# Tuning a minibinder against an HNH domain-containing protein

The binder covers a surface built from a helix near the target's N-terminus, the loop that follows it, and a neighboring patch of loop and strand. The target is an HNH domain-containing protein from Pseudomonadota, and the binder is a helical protein of 94 residues. All structures here are modeled, and the binding effects estimated from them have not been tested experimentally.

Target sequence: MPSTPLVRNRKTAYLAQLGRCYYCGLPMWEDDLAAFCRAHKIKPTQAQRLKCTAEHLEARQDGGLDTAQNIVAACVTCNQRRHKRKQAPVPDAYLHLVQKRVRAGRWHCATLLSAFGALLAGHDSPAQSST

Starting binder: MEKRSEEERAFIYKNFKRNLERIKREGDPFAEEAADLFGKIIAEARNPEEVVELYREELKNPEMKEKFKELLKALRQGASGGELEELLEEVLSD

Co-folded model of the target and the binder:
């Protein structure tokens, strides 16, 4: 079946974002949960929090469309938390909030943040370099 | 496949550029180099979806990260179309 504009735009965003969530910056999975769990050495229940979803920057309720300009890729946790609020915060404010809480260890469970901590820290990889 | 408008391409590039800034802060040299080069390709492509879809397969396989490094190096060094085609075929045939 042909891809819908929503699915097409989610996939484009996922790749443009190098597989990272628009808000929290953690890796996401699209179709293969098991491969994602193996690659990152995490449990399926934890990885399910990082499933890639199509995130509307302007919510449908507010007139947002499935256009490329309105669709980014966000993990299901960030998507759901943004839309639990009575008024979804504007994307830039939410991005700032999420990143601040991720750095403080207050957004995802400690196990997920520990699993991706080296990736997020970045500057001094352990002696087990991939080269 | 539907052609992207200039507005759509600009947004895709802006999204990619924002993620490039995040990746740079993480300090991964491969991710930074890939993001810069891929962003340039997306910004200039008449059909960025083809470029995005081709690149998507590389993200599924961590082993391709090393092969992708050589492809990016060749592209940045101005490799000929024939050289790039050979490298792409080698990368994709694995």
């Amino acid at each position: 079946m042909p891809s819908t504009p929503l699915v097409r735009n989610r996939k484009t965003a996922y790749l443009a974002q190098l597989g990272r969530c628009y808000y929290c910056g953690l890796p996401m999975w699209e179709d293969d949960l098991a491969a994602f769990c193996r690659a990152h050495k995490i449990k399926p229940t934890q990885a399910q929090r990082l499933k890639c979803t199509a995130e509307h920057l302007e919510a449908r309720q507010d007139g947002g469309l499935d256009t490329a300009q309105n669709i980014v890729a966000a993990c299901v946790t960030c998507n759901q938390r943004r839309h639990k609020r009575k008024q979804a915060p504007v994307p830039d404010a939410y991005l700032h909030l999420v990143q601040k809480r991720v750095r403080a260890g207050r957004w995802h469970c400690a196990t997920l943040l520990s699993a991706f901590g080296a990736l997020l820290a970045g500057h001094d990889s352990p002696a087990q370099s991939s080269t | 496949m539907e052609k992207r408008s200039e507005e759509e391409r600009a947004f895709i590039y802006k999204n990619f550029k924002r993620n490039l800034e995040r990746i740079k802060r993480e300090g991964d040299p491969f991710a930074e180099e890939a993001a810069d080069l891929f962003g340039k390709i997306i910004a200039e492509a008449r059909n960025p979806e083809e470029v995005v879809e081709l690149y998507r397969e590389e993200l599924k396989n961590p082993e391709m990260k090393e092969k992708f490094k050589e492809l990016l190096k060749a592209l940045r060094q101005g490799a000929s179309g024939g050289e790039l085609e050979e490298l792409l075929e080698e990368v994709l045939s694995d």

At the start, the binder's first helix supplies most of the contacts, reaching from target Ala68 and Val72 across to Gln17, Leu18 and Tyr22. Every mutation is in the binder and is made on the running best, initially this starting design.

## 1. Arg4Val/Arg56Val

This pair is predicted to weaken binding. Binder Arg4 hydrogen-bonds to target Asn9 and Thr12, while binder Arg56 only grazes target Leu15. The variant cannot be placed reliably on the target. Losing the hydrogen bonds may outweigh any relief of repulsion between Arg4 and target Arg8, but the two mutations cannot be judged separately.

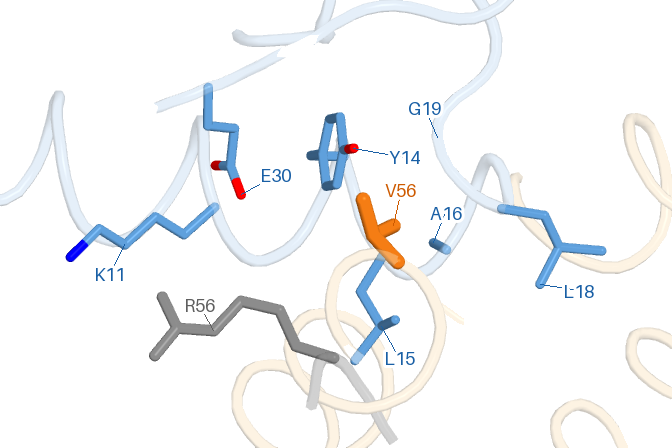
Arg56Val overlaid on the earlier pose near target Leu15 and Leu18, with the old side chain gray, the new one orange and target residues blue. These views use one predicted model apiece and draw its polar contacts as dashes; some don't hold up in repeat predictions, and the text doesn't count them.

## 2. Pro48Ala/Ser80Pro

The double mutant is expected to be a stronger binder and becomes the running best. Pro80 rests against target Ala39, where serine had no lasting contact; position 48 has none before or after. The binder also shifts, bringing its Ile42 onto target Leu15 and Ala16, while its Glu2 and Glu49 let go of target Arg8 and its Val52 leaves Leu15. The new nonpolar packing may explain the gain, though neither mutation can claim it alone.

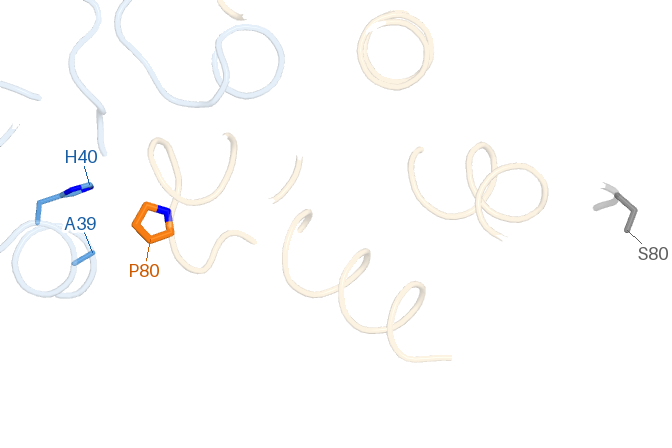
Ser80Pro near target Ala39 and His40, with the old binder overlaid on the new pose.

## 3. Phe16Arg/Ile42Val

Together these mutations are predicted to weaken binding. Binder Phe16 and Ile42 both lie against target Ala16, and Ile42 also meets Leu15. No dependable pose emerges, but adding a charge and shortening a side chain plausibly leaves this nonpolar patch poorly covered.

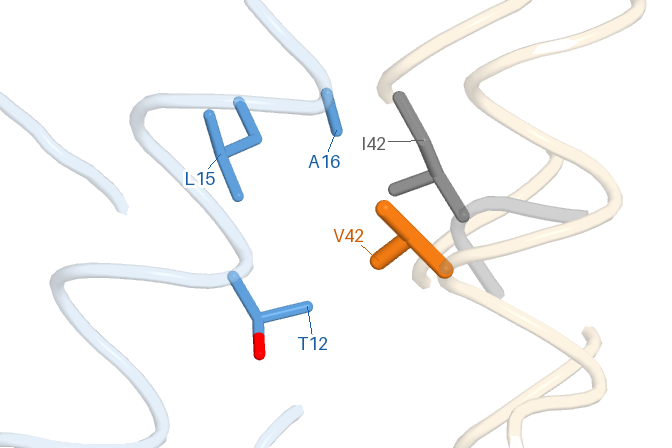
Ile42Val beside target Thr12, Leu15 and Ala16.

## 4. Asn15Ala

Asn15Ala is predicted to weaken binding greatly. The asparagine hydrogen-bonds to target Gln17 and fits against both Gln17 and Tyr22. Alanine has no amide to offer, and the variant finds no clear placement, suggesting that this polar contact helps anchor the first helix.

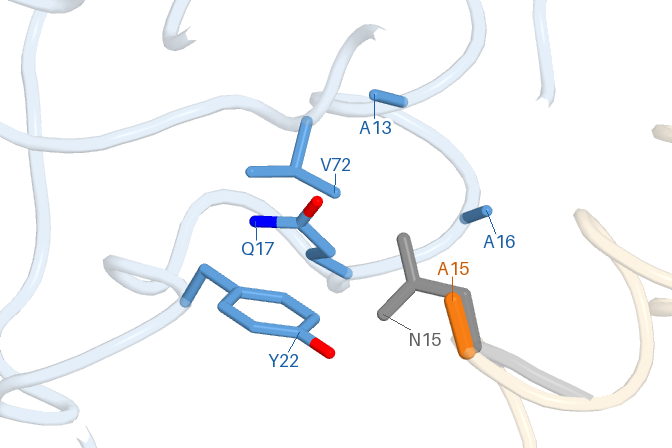
Asn15Ala near target Gln17 and Tyr22.

## 5. Arg4Trp/Asn15Arg

A much weaker binder is expected from this pair, and its pose is uncertain. It replaces the side chains that hydrogen-bond to target Asn9, Thr12 and Gln17. Arginine can donate hydrogen bonds but may be too long for the asparagine's site; the bulky tryptophan could also contribute.

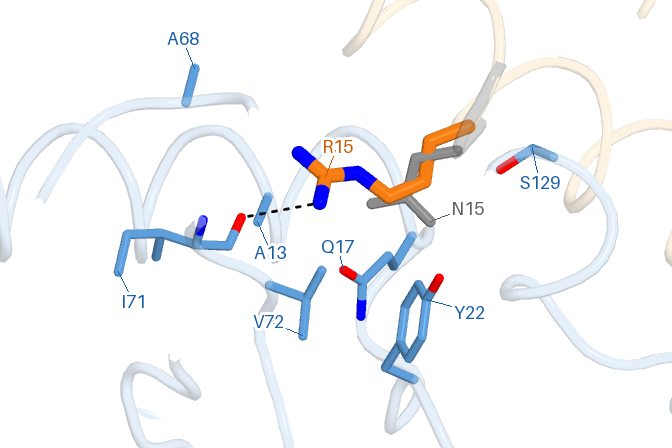
Asn15Arg among target Gln17, Tyr22, Ile71 and Val72.

## 6. Phe11Leu

Although it keeps a hydrophobic side chain, Phe11Leu is predicted to weaken binding sharply. The phenyl ring nestles among target Leu57, Ala68, Gln69 and Val72. With leucine the binder has no convincing pose, probably because a smaller, branched group cannot fill the space of a broad ring.

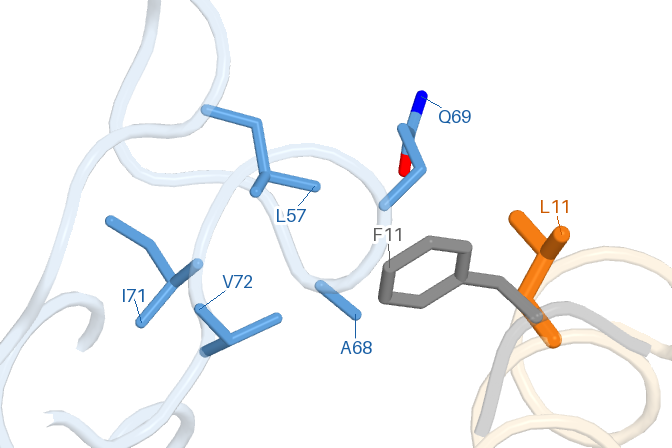
Phe11Leu with target Leu57, Ala68, Gln69 and Val72.

## 7. Glu7Leu/Ile42Gln

This variant is expected to be a far weaker binder, and its contacts cannot be assigned. Binder Glu7 only brushes target Gln69, whereas binder Ile42 covers target Leu15 and Ala16. A polar amide on that nonpolar surface is the likelier cause, although the trial does not isolate it.

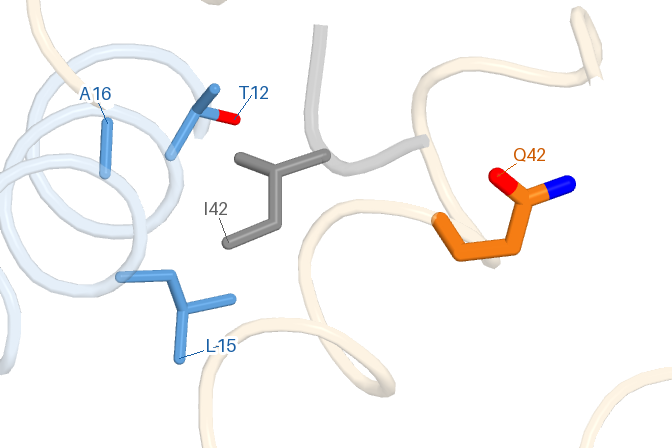
Ile42Gln beside target Thr12, Leu15 and Ala16.

## 8. Glu8Ile

Isoleucine at position 8 is predicted to weaken binding. Binder Glu8 lies against target Ala68, which might seem to welcome a hydrophobic partner, yet no reliable pose results. A side chain that branches close to the backbone may fit poorly here or favor the helix less.

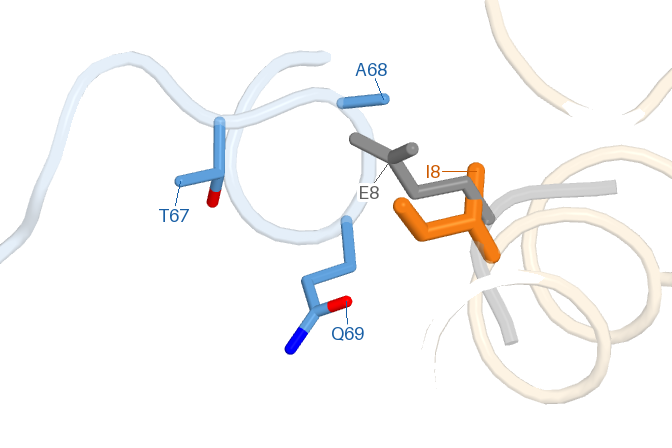
Glu8Ile near target Thr67, Ala68 and Gln69.

## 9. Arg18Phe

Predicted binding is essentially unchanged by Arg18Phe, so arginine stays. The arginine leans on target Tyr22, while phenylalanine meets target Leu95 instead. One packing contact appears to substitute for the other.

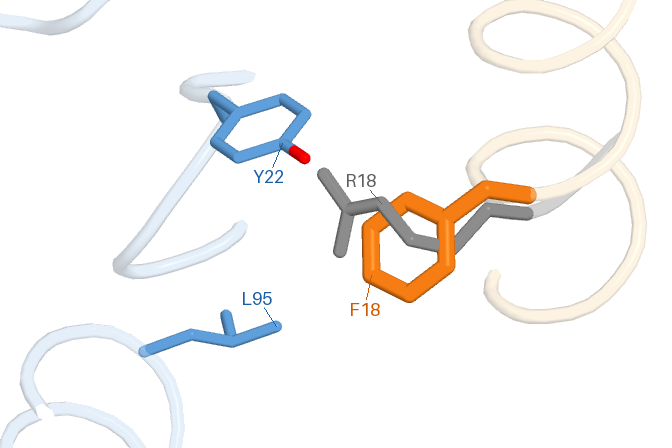
Arg18Phe with target Tyr22 and Leu95.

## 10. Leu84Ala

Leu84Ala is expected to bind about as well as the running best and is not kept. Alanine still reaches target Leu15, suggesting that leucine's extra bulk adds little here. Elsewhere, binder Arg25 loses touch with target Gly122.

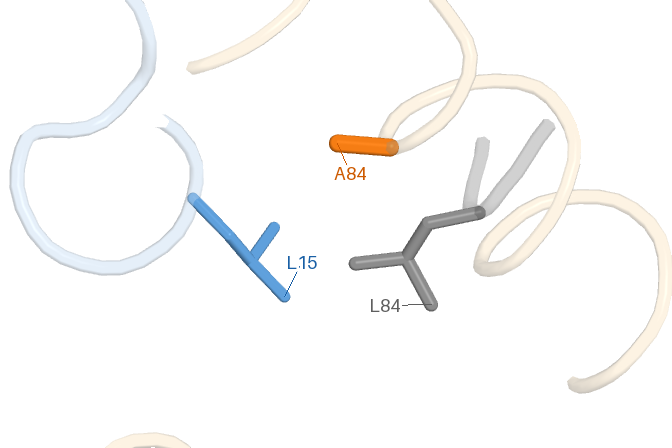
Leu84Ala beside target Leu15.

## 11. Glu8Pro

Proline at position 8 is predicted to weaken binding severely. The glutamate that meets target Ala68 is gone, and the binder's placement becomes uncertain. Proline lacks a backbone amide hydrogen and may distort the first helix, which would fit its faring worse than isoleucine.

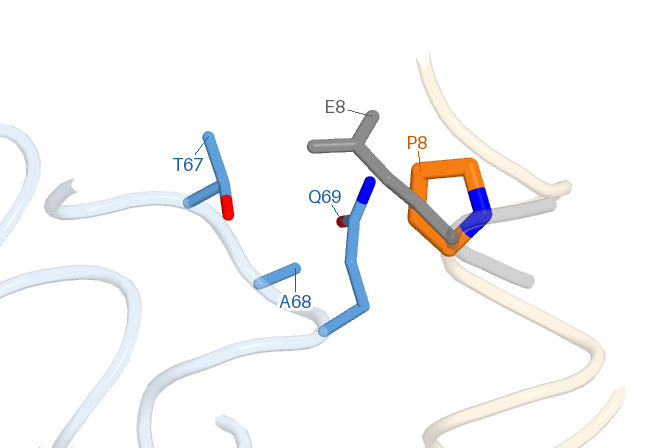
Glu8Pro near target Thr67, Ala68 and Gln69.

## 12. Asn19Gln/Asp28Ser

These mutations are predicted to strengthen binding, and both carry forward. Binder residue 19 touches target Gln17 before and after, residue 28 has no stable contact in either form, and binder Arg25 leaves target Gly122. The longer amide may fit better, but the contacts do not explain the gain.

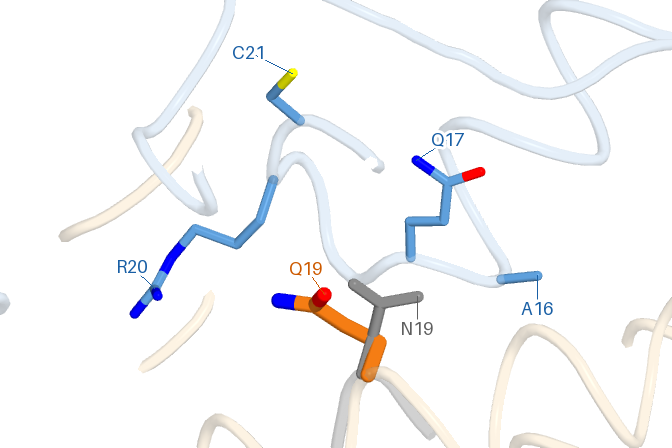
Asn19Gln near target Ala16, Gln17, Arg20 and Cys21.

## 13. Tyr55Leu

Tyr55Leu is expected to give a much stronger binder and joins the running best. Neither side chain steadily touches the target at this stage, so the effect seems indirect. Binder Glu2 and Arg46 gain backbone hydrogen bonds to target Arg8, and binder Val51 meets target Leu15 as binder Leu84 leaves it. The smaller leucine may let the binder's helices settle more favorably against the target.

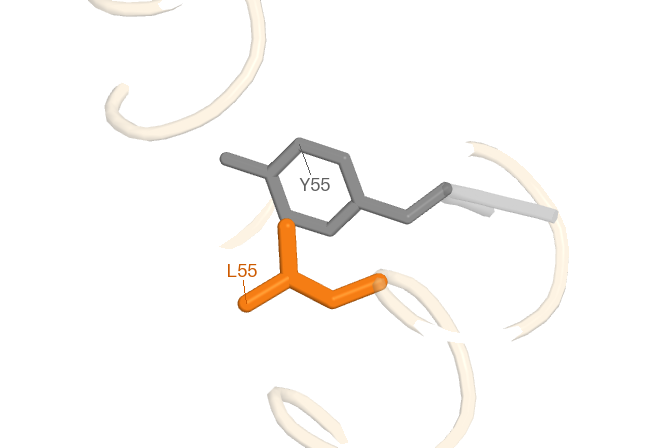
Tyr55Leu, with no target residue near enough to draw.

## 14. Leu54Lys

Leu54Lys leaves predicted binding about the same and is set aside. Neither leucine nor lysine holds a contact with the target, which may be why the added charge is tolerated.

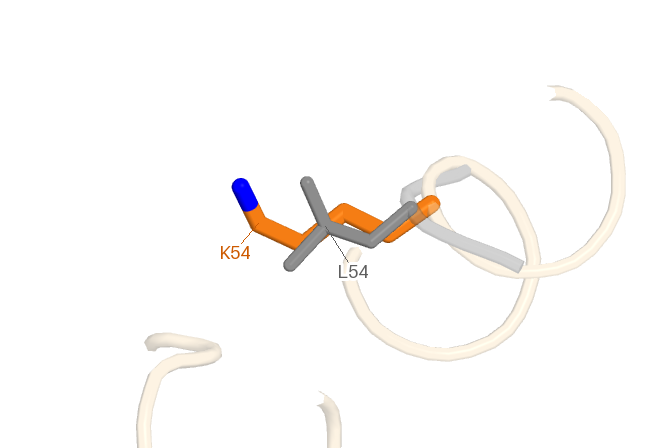
Leu54Lys, with no target residue in range.

## 15. Phe30Asp

Aspartate at position 30 is predicted to strengthen binding and is retained. Neither residue engages the target directly. Elsewhere, binder Leu20 and Ala48 gain packing against target Leu18 and Lys11, respectively. Binder Arg22 loses a hydrogen bond to the backbone of target Cys21, and binder Glu26 its salt bridge to target Arg20. The exchange may be favorable, though the contacts do not show how position 30 brings it about.

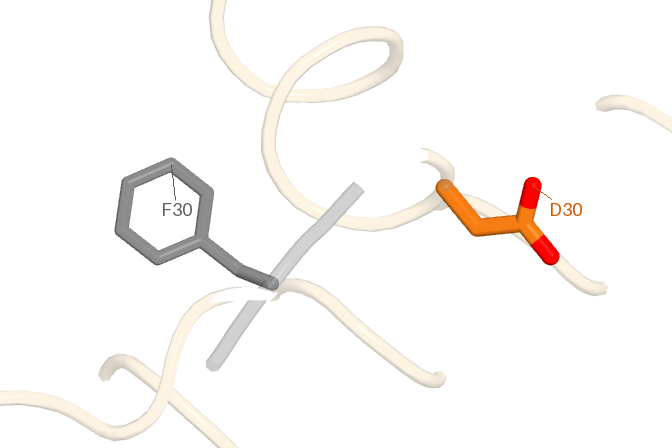
Phe30Asp, with the old binder overlaid on the new pose and no target residue close enough to show.

## 16. Asn15Tyr/Phe16Glu

This combination is expected to be a much weaker binder, with no trustworthy pose. A large ring replaces the amide that bonds to target Gln17, and a charge replaces the ring covering target Ala16. Either mismatch could be responsible.

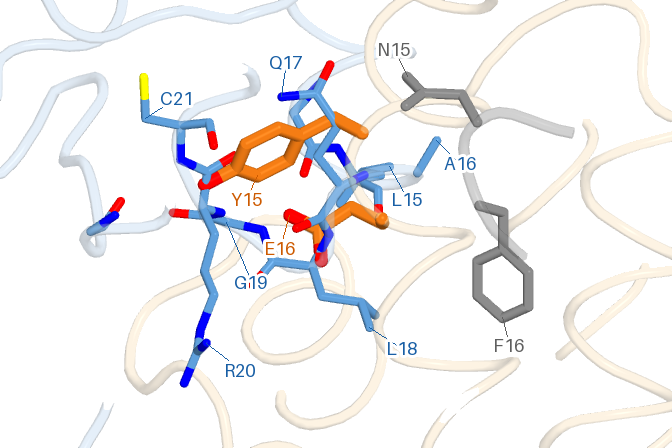
Asn15Tyr/Phe16Glu overlaid on the earlier pose near target Ala16, Gln17 and Leu18.

## The final design and what the target wants

The best design carries Asn19Gln/Asp28Ser/Phe30Asp/Pro48Ala/Tyr55Leu/Ser80Pro. It is expected to be a far stronger binder than the start, and its interface is modeled with confidence.

Final binder: MEKRSEEERAFIYKNFKRQLERIKREGSPDAEEAADLFGKIIAEARNAEEVVELLREELKNPEMKEKFKELLKALRQGAPGGELEELLEEVLSD

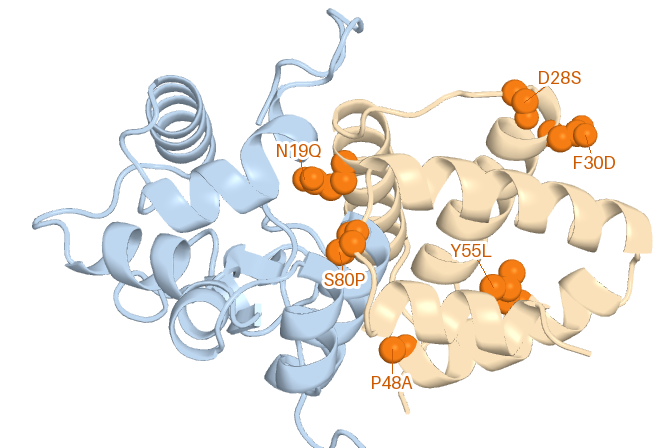
The final complex, with the target pale blue, the binder pale orange and side chains that differ from the start as orange spheres.

The predictions favor a first helix with an aromatic ring at position 11, set among target Leu57, Ala68, Gln69 and Val72, and a compact amide at position 15 that bonds to target Gln17. At binder position 8 they prefer glutamate, which in the final model also hydrogen-bonds to the backbone of target Ala68. Paired mutations give less direct support for keeping binder Arg4 at target Asn9 and Thr12, and hydrophobic binder Phe16 and Ile42 over the target's Leu15 and Ala16 patch.

They disfavor isoleucine and especially proline at binder position 8, trimming the side chains at 11 or 15, and probably bulk at 15 or polarity at 16 and 42. The predicted gains come mostly from positions with little direct contact, notably leucine at 55 and aspartate at 30, so the models favor preserving the central contacts while adjusting the scaffold around them.